The target was a SnoaL-like domain-containing protein from leotiomyceta.

Target sequence: MDLRKFYFNYISAINTSTDLTTDLRPYVKEGLIHSHDDKTPMSVDAFVQMIRQSQKDLPGLHFGIDMLVVENDSAKEDTGNIASRIRLSYEPSPGSTQVFFEHCMYHVEEGKIARVWSVLDGAGQKWLEEHYGDKP

Starting minibinder sequence: SRTEEERSEAIYELARLIFILKALLVLVIENGDEEAERQMYAVLRRARRLIKRAHKDKLISDEEARHYRRRLRSIARRLRASQ

Folding the sequences together gives this model.
């Protein structure tokens, strides 16, 4: 499979979809493993809800692919790895643009994302801590 | 420093777990999603263990630990009220 085209289409679906559950189902495996808990599988609905929550919290959120590396498994069909640097942009107020970078790694099995690892840059981590860490 | 990095990692992970809990809570409240409910209990347990470990290792203060525990209790209360 063409992992670069697959990933571009996946990111495009995130940026343009009005029905993320339907539009992301071809790209994400049921029971995928999120990066911070190797033991807790996540439903497609839960994964989609994390994206919807981000879109709600970050007005105008857009995912730009800044850097992309792919590696097909030579022994397994529709299997491989993807590493990306994502430019997350949003408008906290009209005319203002803020940017975070996120480094993401994915394992693809049977033509779908089966594992995700990700980490925000320093600005993104600070934003998350302020909005969800409830810092004084 | 190494301790500063460990603290930053713990705080970031706590923020991520709280984000996940709030996203899952929407699924529980709006859809009655039983799988999301089960995942919330697992994530709450993990977050509580992280607070305990970070506090024991002096990566967060007594005040910070109480604050995070209050935050998790508030989320848990909303989950129970949705049932």
């Amino acid at each position: 499979m063409d992992l670069r085209k697959f990933y571009f289409n996946y990111i495009s679906a995130i940026n343009t979809s009005t029905d993320l559950t339907t539009d992301l189902r071809p790209y994400v495996k049921e029971g995928l493993i999120h990066s911070h808990d190797d033991k807790t599988p996540m439903s497609v609905d839960a994964f989609v809800q994390m994206i919807r929550q981000s879109q709600k919290d970050l007005p105008g959120l857009h995912f730009g692919i800044d850097m992309l590396v792919v590696e097909n498994d030579s022994a397994k069909e529709d299997t491989g790895n993807i590493a990306s640097r994502i430019r997350l942009s949003y408008e906290p107020s009209p005319g203002s643009t803020q940017v975070f970078f996120e480094h993401c790694m994915y394992h693809v099995e049977e033509g779908k994302i089966a594992r995700v690892w990700s980490v925000l840059d320093g600005a993104g981590q600070k934003w998350l801590e302020e909005h969800y860490g409830d810092k004084p | 420093s190494r301790t500063e990095e460990e603290r930053s990692e713990a705080i970031y992970e706590l923020a991520r777990l709280i984000f996940i809990l709030k996203a899952l809570l929407v699924l529980v409240i709006e859809n009655g999603d039983e799988e999301a409910e089960r995942q919330m209990y697992a994530v709450l347990r993990r977050a509580r263990r992280l607070i305990k470990r970070a506090h024991k290792d002096k990566l967060i203060s007594d005040e910070e630990a109480r604050h995070y525990r209050r935050r998790l209790r508030s989320i848990a209360r909303r989950l129970r009220a949705s049932q």

All structures and effects on binding described here were computed from models of the complex, and none was measured.

## Variant 1: Gln39→Leu

Gln39, in the binder's second helix, formed a hydrogen bond to the backbone of target Pro41. Against the starting design, the Gln39→Leu variant lost heavily on predicted affinity and was dropped. It could not be placed reliably on the target. Leucine has no polar side-chain group, which probably made it a poor partner for this loop.

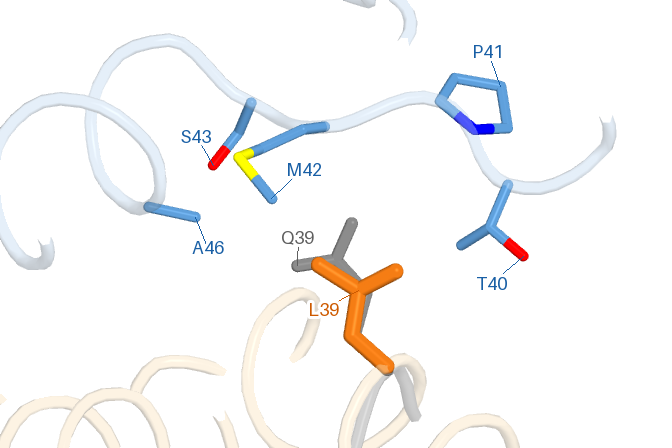
Gln39→Leu is overlaid on the earlier pose near target Thr40 and Pro41, with the old side chain gray, the new one orange and target residues blue. Dashes in these pictures mark polar contacts in a single prediction; the description keeps to bonds found in a majority of the models.

## Variant 2: Arg71→Glu

Arg71, in the binder's third helix, was hydrogen-bonded to the backbone of target Tyr132. The Arg71→Glu variant was predicted to engage the target far less strongly than the starting design and was discarded. No dependable pose emerged. The reversed charge may have been repelled by backbone carbonyls and the nearby target Asp134.

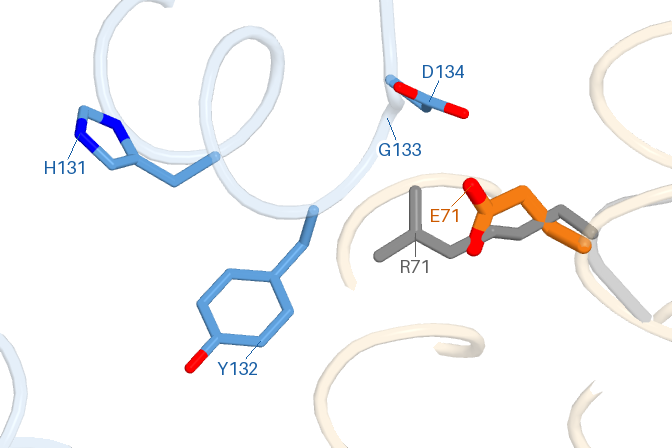
Arg71→Glu is overlaid on the earlier pose beside target Tyr132, Gly133 and Asp134.

## Variant 3: Leu27→Tyr

Leu27, in the binder's first helix, rested against target Asp45, Ala46 and Gln49. Predicted binding under Leu27→Tyr was severely impaired, and leucine was retained. The variant's position on the target was uncertain. A rigid aromatic ring may have fitted poorly on a helix surface that accommodated leucine's compact, branched shape.

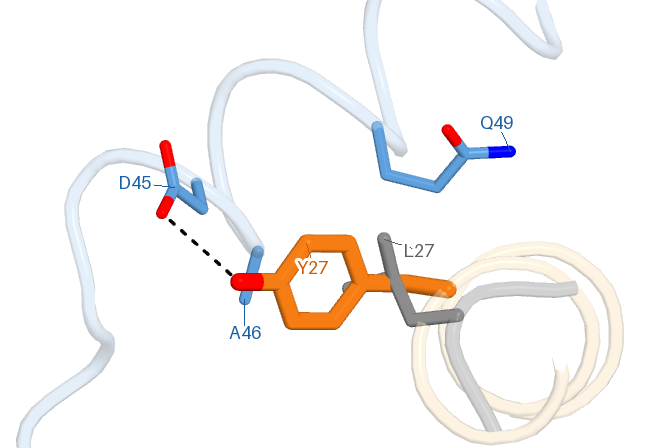
Leu27→Tyr is shown with target Asp45, Ala46 and Gln49.

## Variant 4: Arg71→Phe

Binder Arg71, the partner of the target Tyr132 backbone, was next replaced with an aromatic residue. Against the starting design, Arg71→Phe lost by a wide margin on predicted affinity and was rejected. The model did not settle on a binding mode. Like glutamate, phenylalanine removed a flexible, positively charged side chain, suggesting that these properties mattered here.

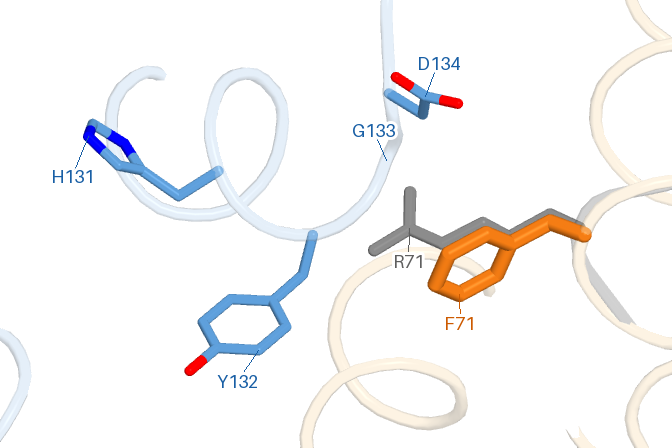
Arg71→Phe is overlaid on the earlier pose beside target Tyr132, Gly133 and Asp134.

## Variant 5: Arg16→Val

Arg16, in the binder's first helix, hydrogen-bonded to target His36 and lay against both that residue and Leu128. The Arg16→Val variant engaged the target much less strongly in the prediction than the starting design did, so arginine stayed. No trustworthy complex was obtained. Valine probably lacked both the reach and the polar tip that this site required.

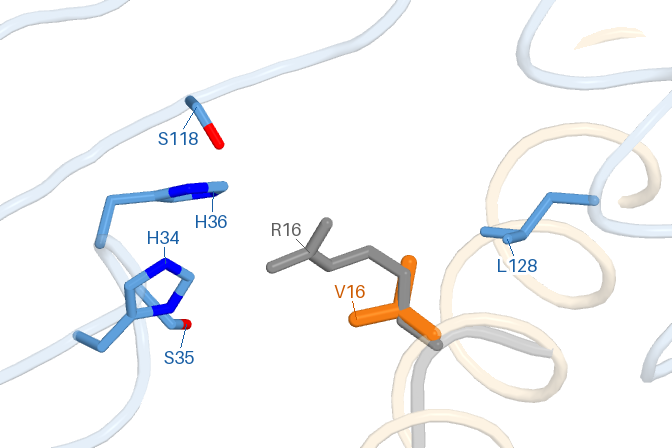
Arg16→Val is shown with target His36, Ser118 and Leu128.

## Variant 6: Tyr12→Asn

Tyr12, in the binder's first helix, contacted target Val119, Gln125 and Leu128 and hydrogen-bonded to the backbone of Leu120. Computed binding under Tyr12→Asn was greatly impaired, and the mutation was not kept. The docking arrangement became unreliable. Asparagine was probably too short and polar to cover the nonpolar residues while reaching the strand backbone.

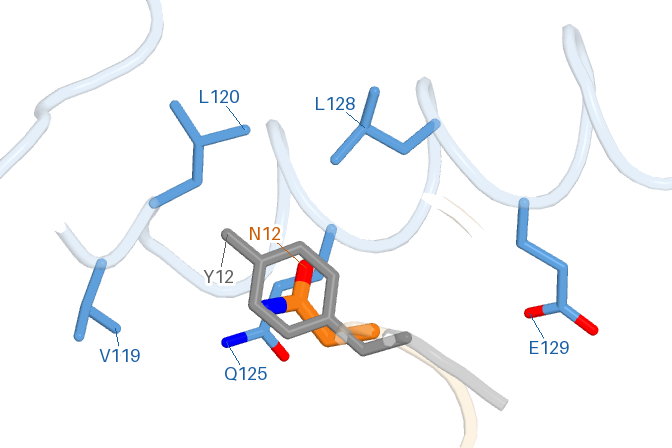
Tyr12→Asn is shown with target Val119, Leu120, Gln125 and Leu128.

## Variant 7: Tyr68→Asn

Tyr68, in the binder's third helix, lay against target Gly133. Against the starting design, the Tyr68→Asn variant lost on predicted affinity and was set aside. Asn68 made no persistent contact with the target. Glycine leaves its backbone exposed, and a broad ring probably covered that surface better than a small amide could.

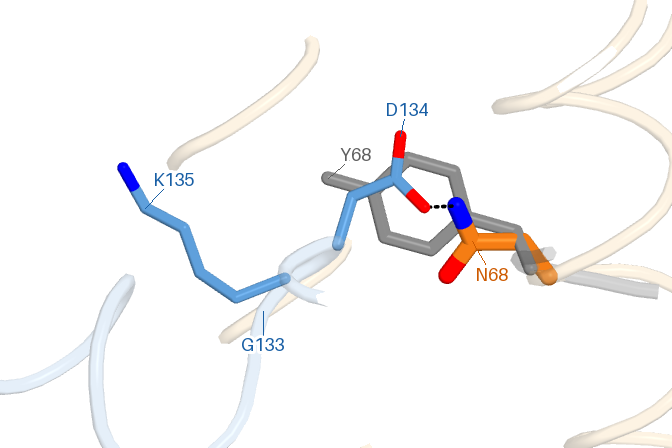
Tyr68→Asn is shown with target Gly133, Asp134 and Lys135.

## Variant 8: Arg46→Glu

Arg46, in the binder's second helix, formed a hydrogen bond to the backbone of target His36. The Arg46→Glu variant was predicted to engage the target more strongly than the starting design and became the best design so far. Glu46 also hydrogen-bonded to His36, whose ring can donate to a carboxylate. That pairing may have helped, but Glu46 also sat near the similarly charged target Asp37, so the contacts did not fully explain the gain.

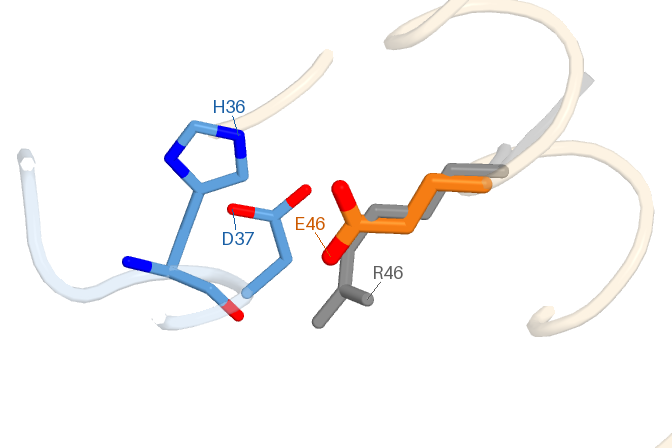
Arg46→Glu is shown with target His36 and Asp37.

## Variant 9: Lys22→Ala

Lys22, in the binder's first helix, leaned on target Tyr132. Relative to the design carrying Glu46, predicted binding under Lys22→Ala was sharply impaired, and lysine was kept. The variant had no well-defined pose. Lysine's long hydrocarbon chain and charged tip both suit an aromatic ring, and alanine probably left Tyr132 partly uncovered.

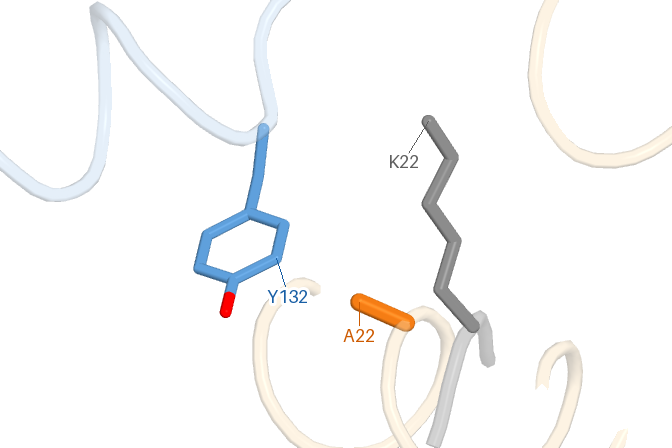
Lys22→Ala is shown with target Tyr132.

## Variant 10: Arg71→Lys

Binder Arg71, still hydrogen-bonded to the backbone of target Tyr132, was exchanged for lysine. Against the best design so far, the Arg71→Lys variant won on predicted affinity, and the mutation was carried forward alongside Arg46→Glu.

Lys71 rested against target Gly133 instead of forming that bond. Binder His67 gained a hydrogen bond to the Gly133 backbone, while binder Ala15 lost contact with target Tyr132. Together with the glutamate and phenylalanine results, this suggested that a flexible, positive side chain mattered more than arginine's particular bond. The slimmer lysine may have let the third helix settle better against the target.

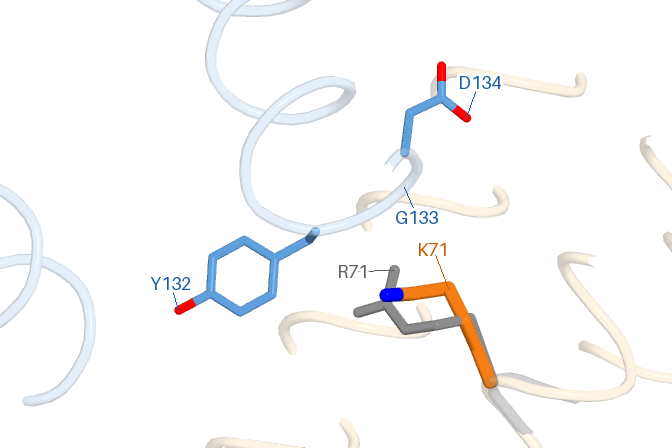
Arg71→Lys is shown with target Tyr132, Gly133 and Asp134.

## Variant 11: Gln39→Leu

This mutation was repeated in the binder carrying Glu46 and Lys71, where Gln39 still hydrogen-bonded to the backbone of target Pro41. The variant was predicted to engage the target far less strongly than the best design so far and was dropped. Its placement was again unreliable. The same result in both backgrounds supported a preference for a polar residue beside this loop.

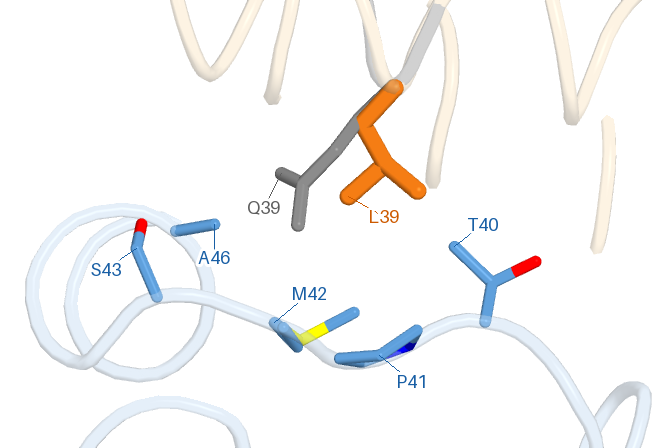
Gln39→Leu is overlaid on the earlier pose near target Thr40, Pro41 and Met42.

## Variant 12: Leu17→Phe

Leu17, in the binder's first helix, touched target His36 in the best design so far. Modelled binding under Leu17→Phe was strongly impaired, so leucine remained. Phe17 had no stable contact with the target. The larger ring may have disturbed the binder's own helix packing, although the contacts alone did not account for so large a loss.

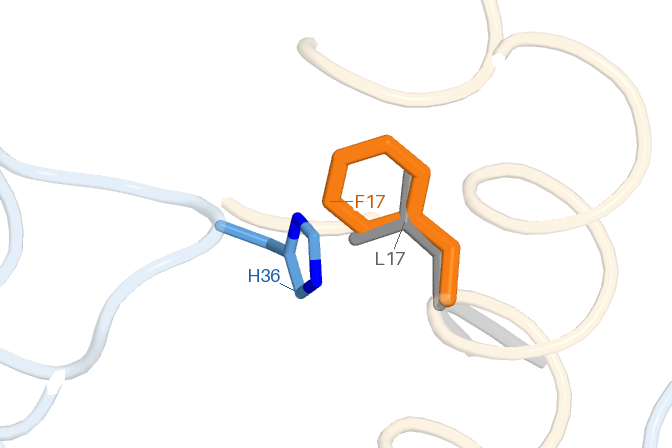
Leu17→Phe is shown with target His36.

## Variant 13: Ala42→Val

Ala42, in the binder's second helix, only grazed target Thr40. Against the best design so far, Ala42→Val lost on predicted affinity and was not adopted. Val42 made the same marginal contact, so the interface offered no clear explanation. Valine's lower tendency to form helices may have contributed.

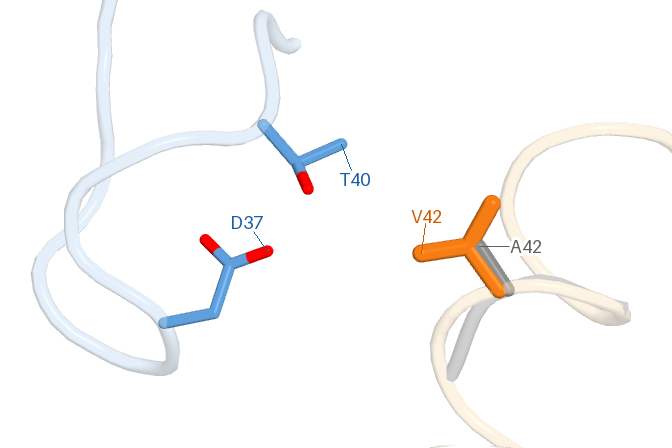
Ala42→Val is shown with target Asp37 and Thr40.

## Variant 14: Arg16→Ile

In the best design so far, binder Arg16 hydrogen-bonded to target Ser118 and lay against Leu128. The Arg16→Ile variant was predicted to engage the target much less strongly than that design and was rejected. No reliable binding mode was found. Isoleucine added nonpolar surface relative to valine without restoring a hydrogen-bond donor, which again pointed to a need for a long, polar side chain.

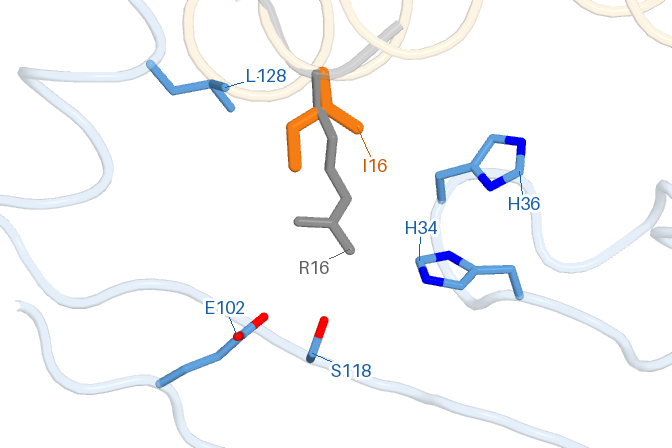
Arg16→Ile is overlaid on the earlier pose near target His36, Ser118 and Leu128.

## Variant 15: Glu35→Ala

Glu35, in the binder's second helix, made only glancing contact with target Ser43. Predicted binding under Glu35→Ala was roughly preserved, and the best design so far stayed unchanged. Ala35 made no lasting target contact, consistent with a peripheral position. Binder Gln39 exchanged its bond to the target Pro41 backbone for contact with Thr40, suggesting that this bond alone did not explain the earlier cost of leucine there.

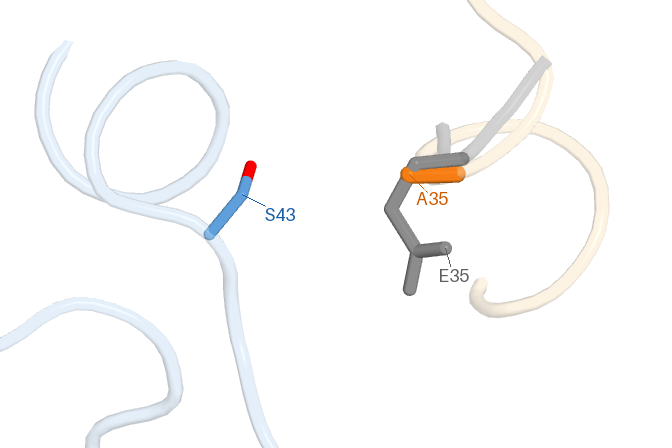
Glu35→Ala is shown with target Ser43.

## Variant 16: Ile20→Ser

Ile20, in the binder's first helix, sat against target Met50. Against the best design so far, the Ile20→Ser variant lost on predicted affinity and was discarded. Ser20 still touched Met50, and binder Leu24 now did too, while binder Ala23 lost contact with target Gln49. The small, polar serine probably covered the nonpolar methionine less well, allowing a local shift in packing.

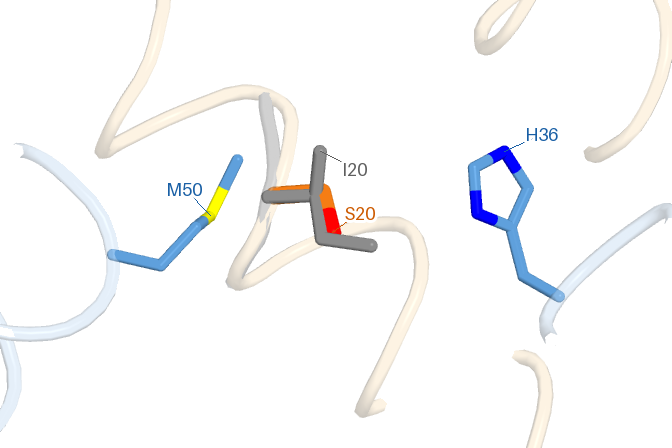
Ile20→Ser is shown with target His36 and Met50.

## Variant 17: Leu27→Met

Binder Leu27 still lay against target Asp45, Ala46 and Gln49. The Leu27→Met variant was predicted to engage the target far less strongly than the best design so far and was not kept. Its pose could not be established. Because methionine is nonpolar and similar in size, this result and that for tyrosine suggested that leucine's branched shape mattered.

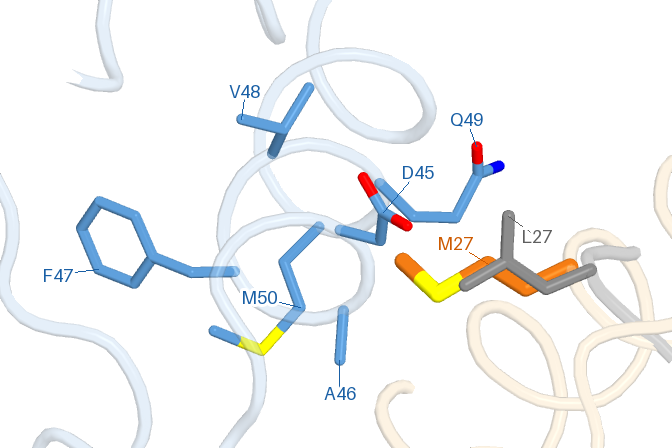
Leu27→Met is overlaid on the earlier pose near target Asp45, Ala46 and Gln49.

## Final design

The best design overall carried Arg46→Glu + Arg71→Lys. Its predicted binding was far better than that of the starting design, and its interface was modelled with confidence.

Final sequence: SRTEEERSEAIYELARLIFILKALLVLVIENGDEEAERQMYAVLREARRLIKRAHKDKLISDEEARHYRRKLRSIARRLRASQ

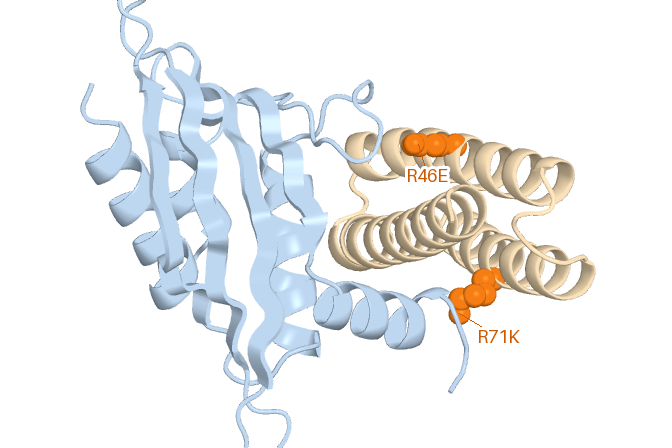
The final complex is shown with the target pale blue, the binder pale orange and the Arg46→Glu + Arg71→Lys side chains as orange spheres.

## What the predictions favored

The binder's first helix carried most of the interface. The predictions favored a large aromatic with a hydrogen-bonding tip at binder position 12, against target Val119, Leu120 and Leu128. They also favored arginine at 16, reaching Ser118, and lysine at 22, against Tyr132. Branched nonpolar residues suited position 17 by target His36, position 20 on Met50 and position 27 on Asp45, Ala46 and Gln49. Binder Phe19 contacted target Met50, Gln53, Leu128 and Tyr132, but was not varied.

In the second helix, the predictions favored polar glutamine at 39, alanine over valine at 42 and glutamate over arginine at 46. In the final model, Glu46 lay against target Asp37 without its bond to His36, leaving the source of its benefit uncertain. Position 35 tolerated alanine. In the third helix, tyrosine at 68 and lysine at 71 suited the surface around target Gly133.

The predictions argued against shortening binder residues 12, 20, 22 or 68, placing nonpolar residues at 16 or 39, and putting an acid or an aromatic at 71. They also disfavored replacing leucine with phenylalanine at 17, or with tyrosine or even the similarly sized methionine at 27.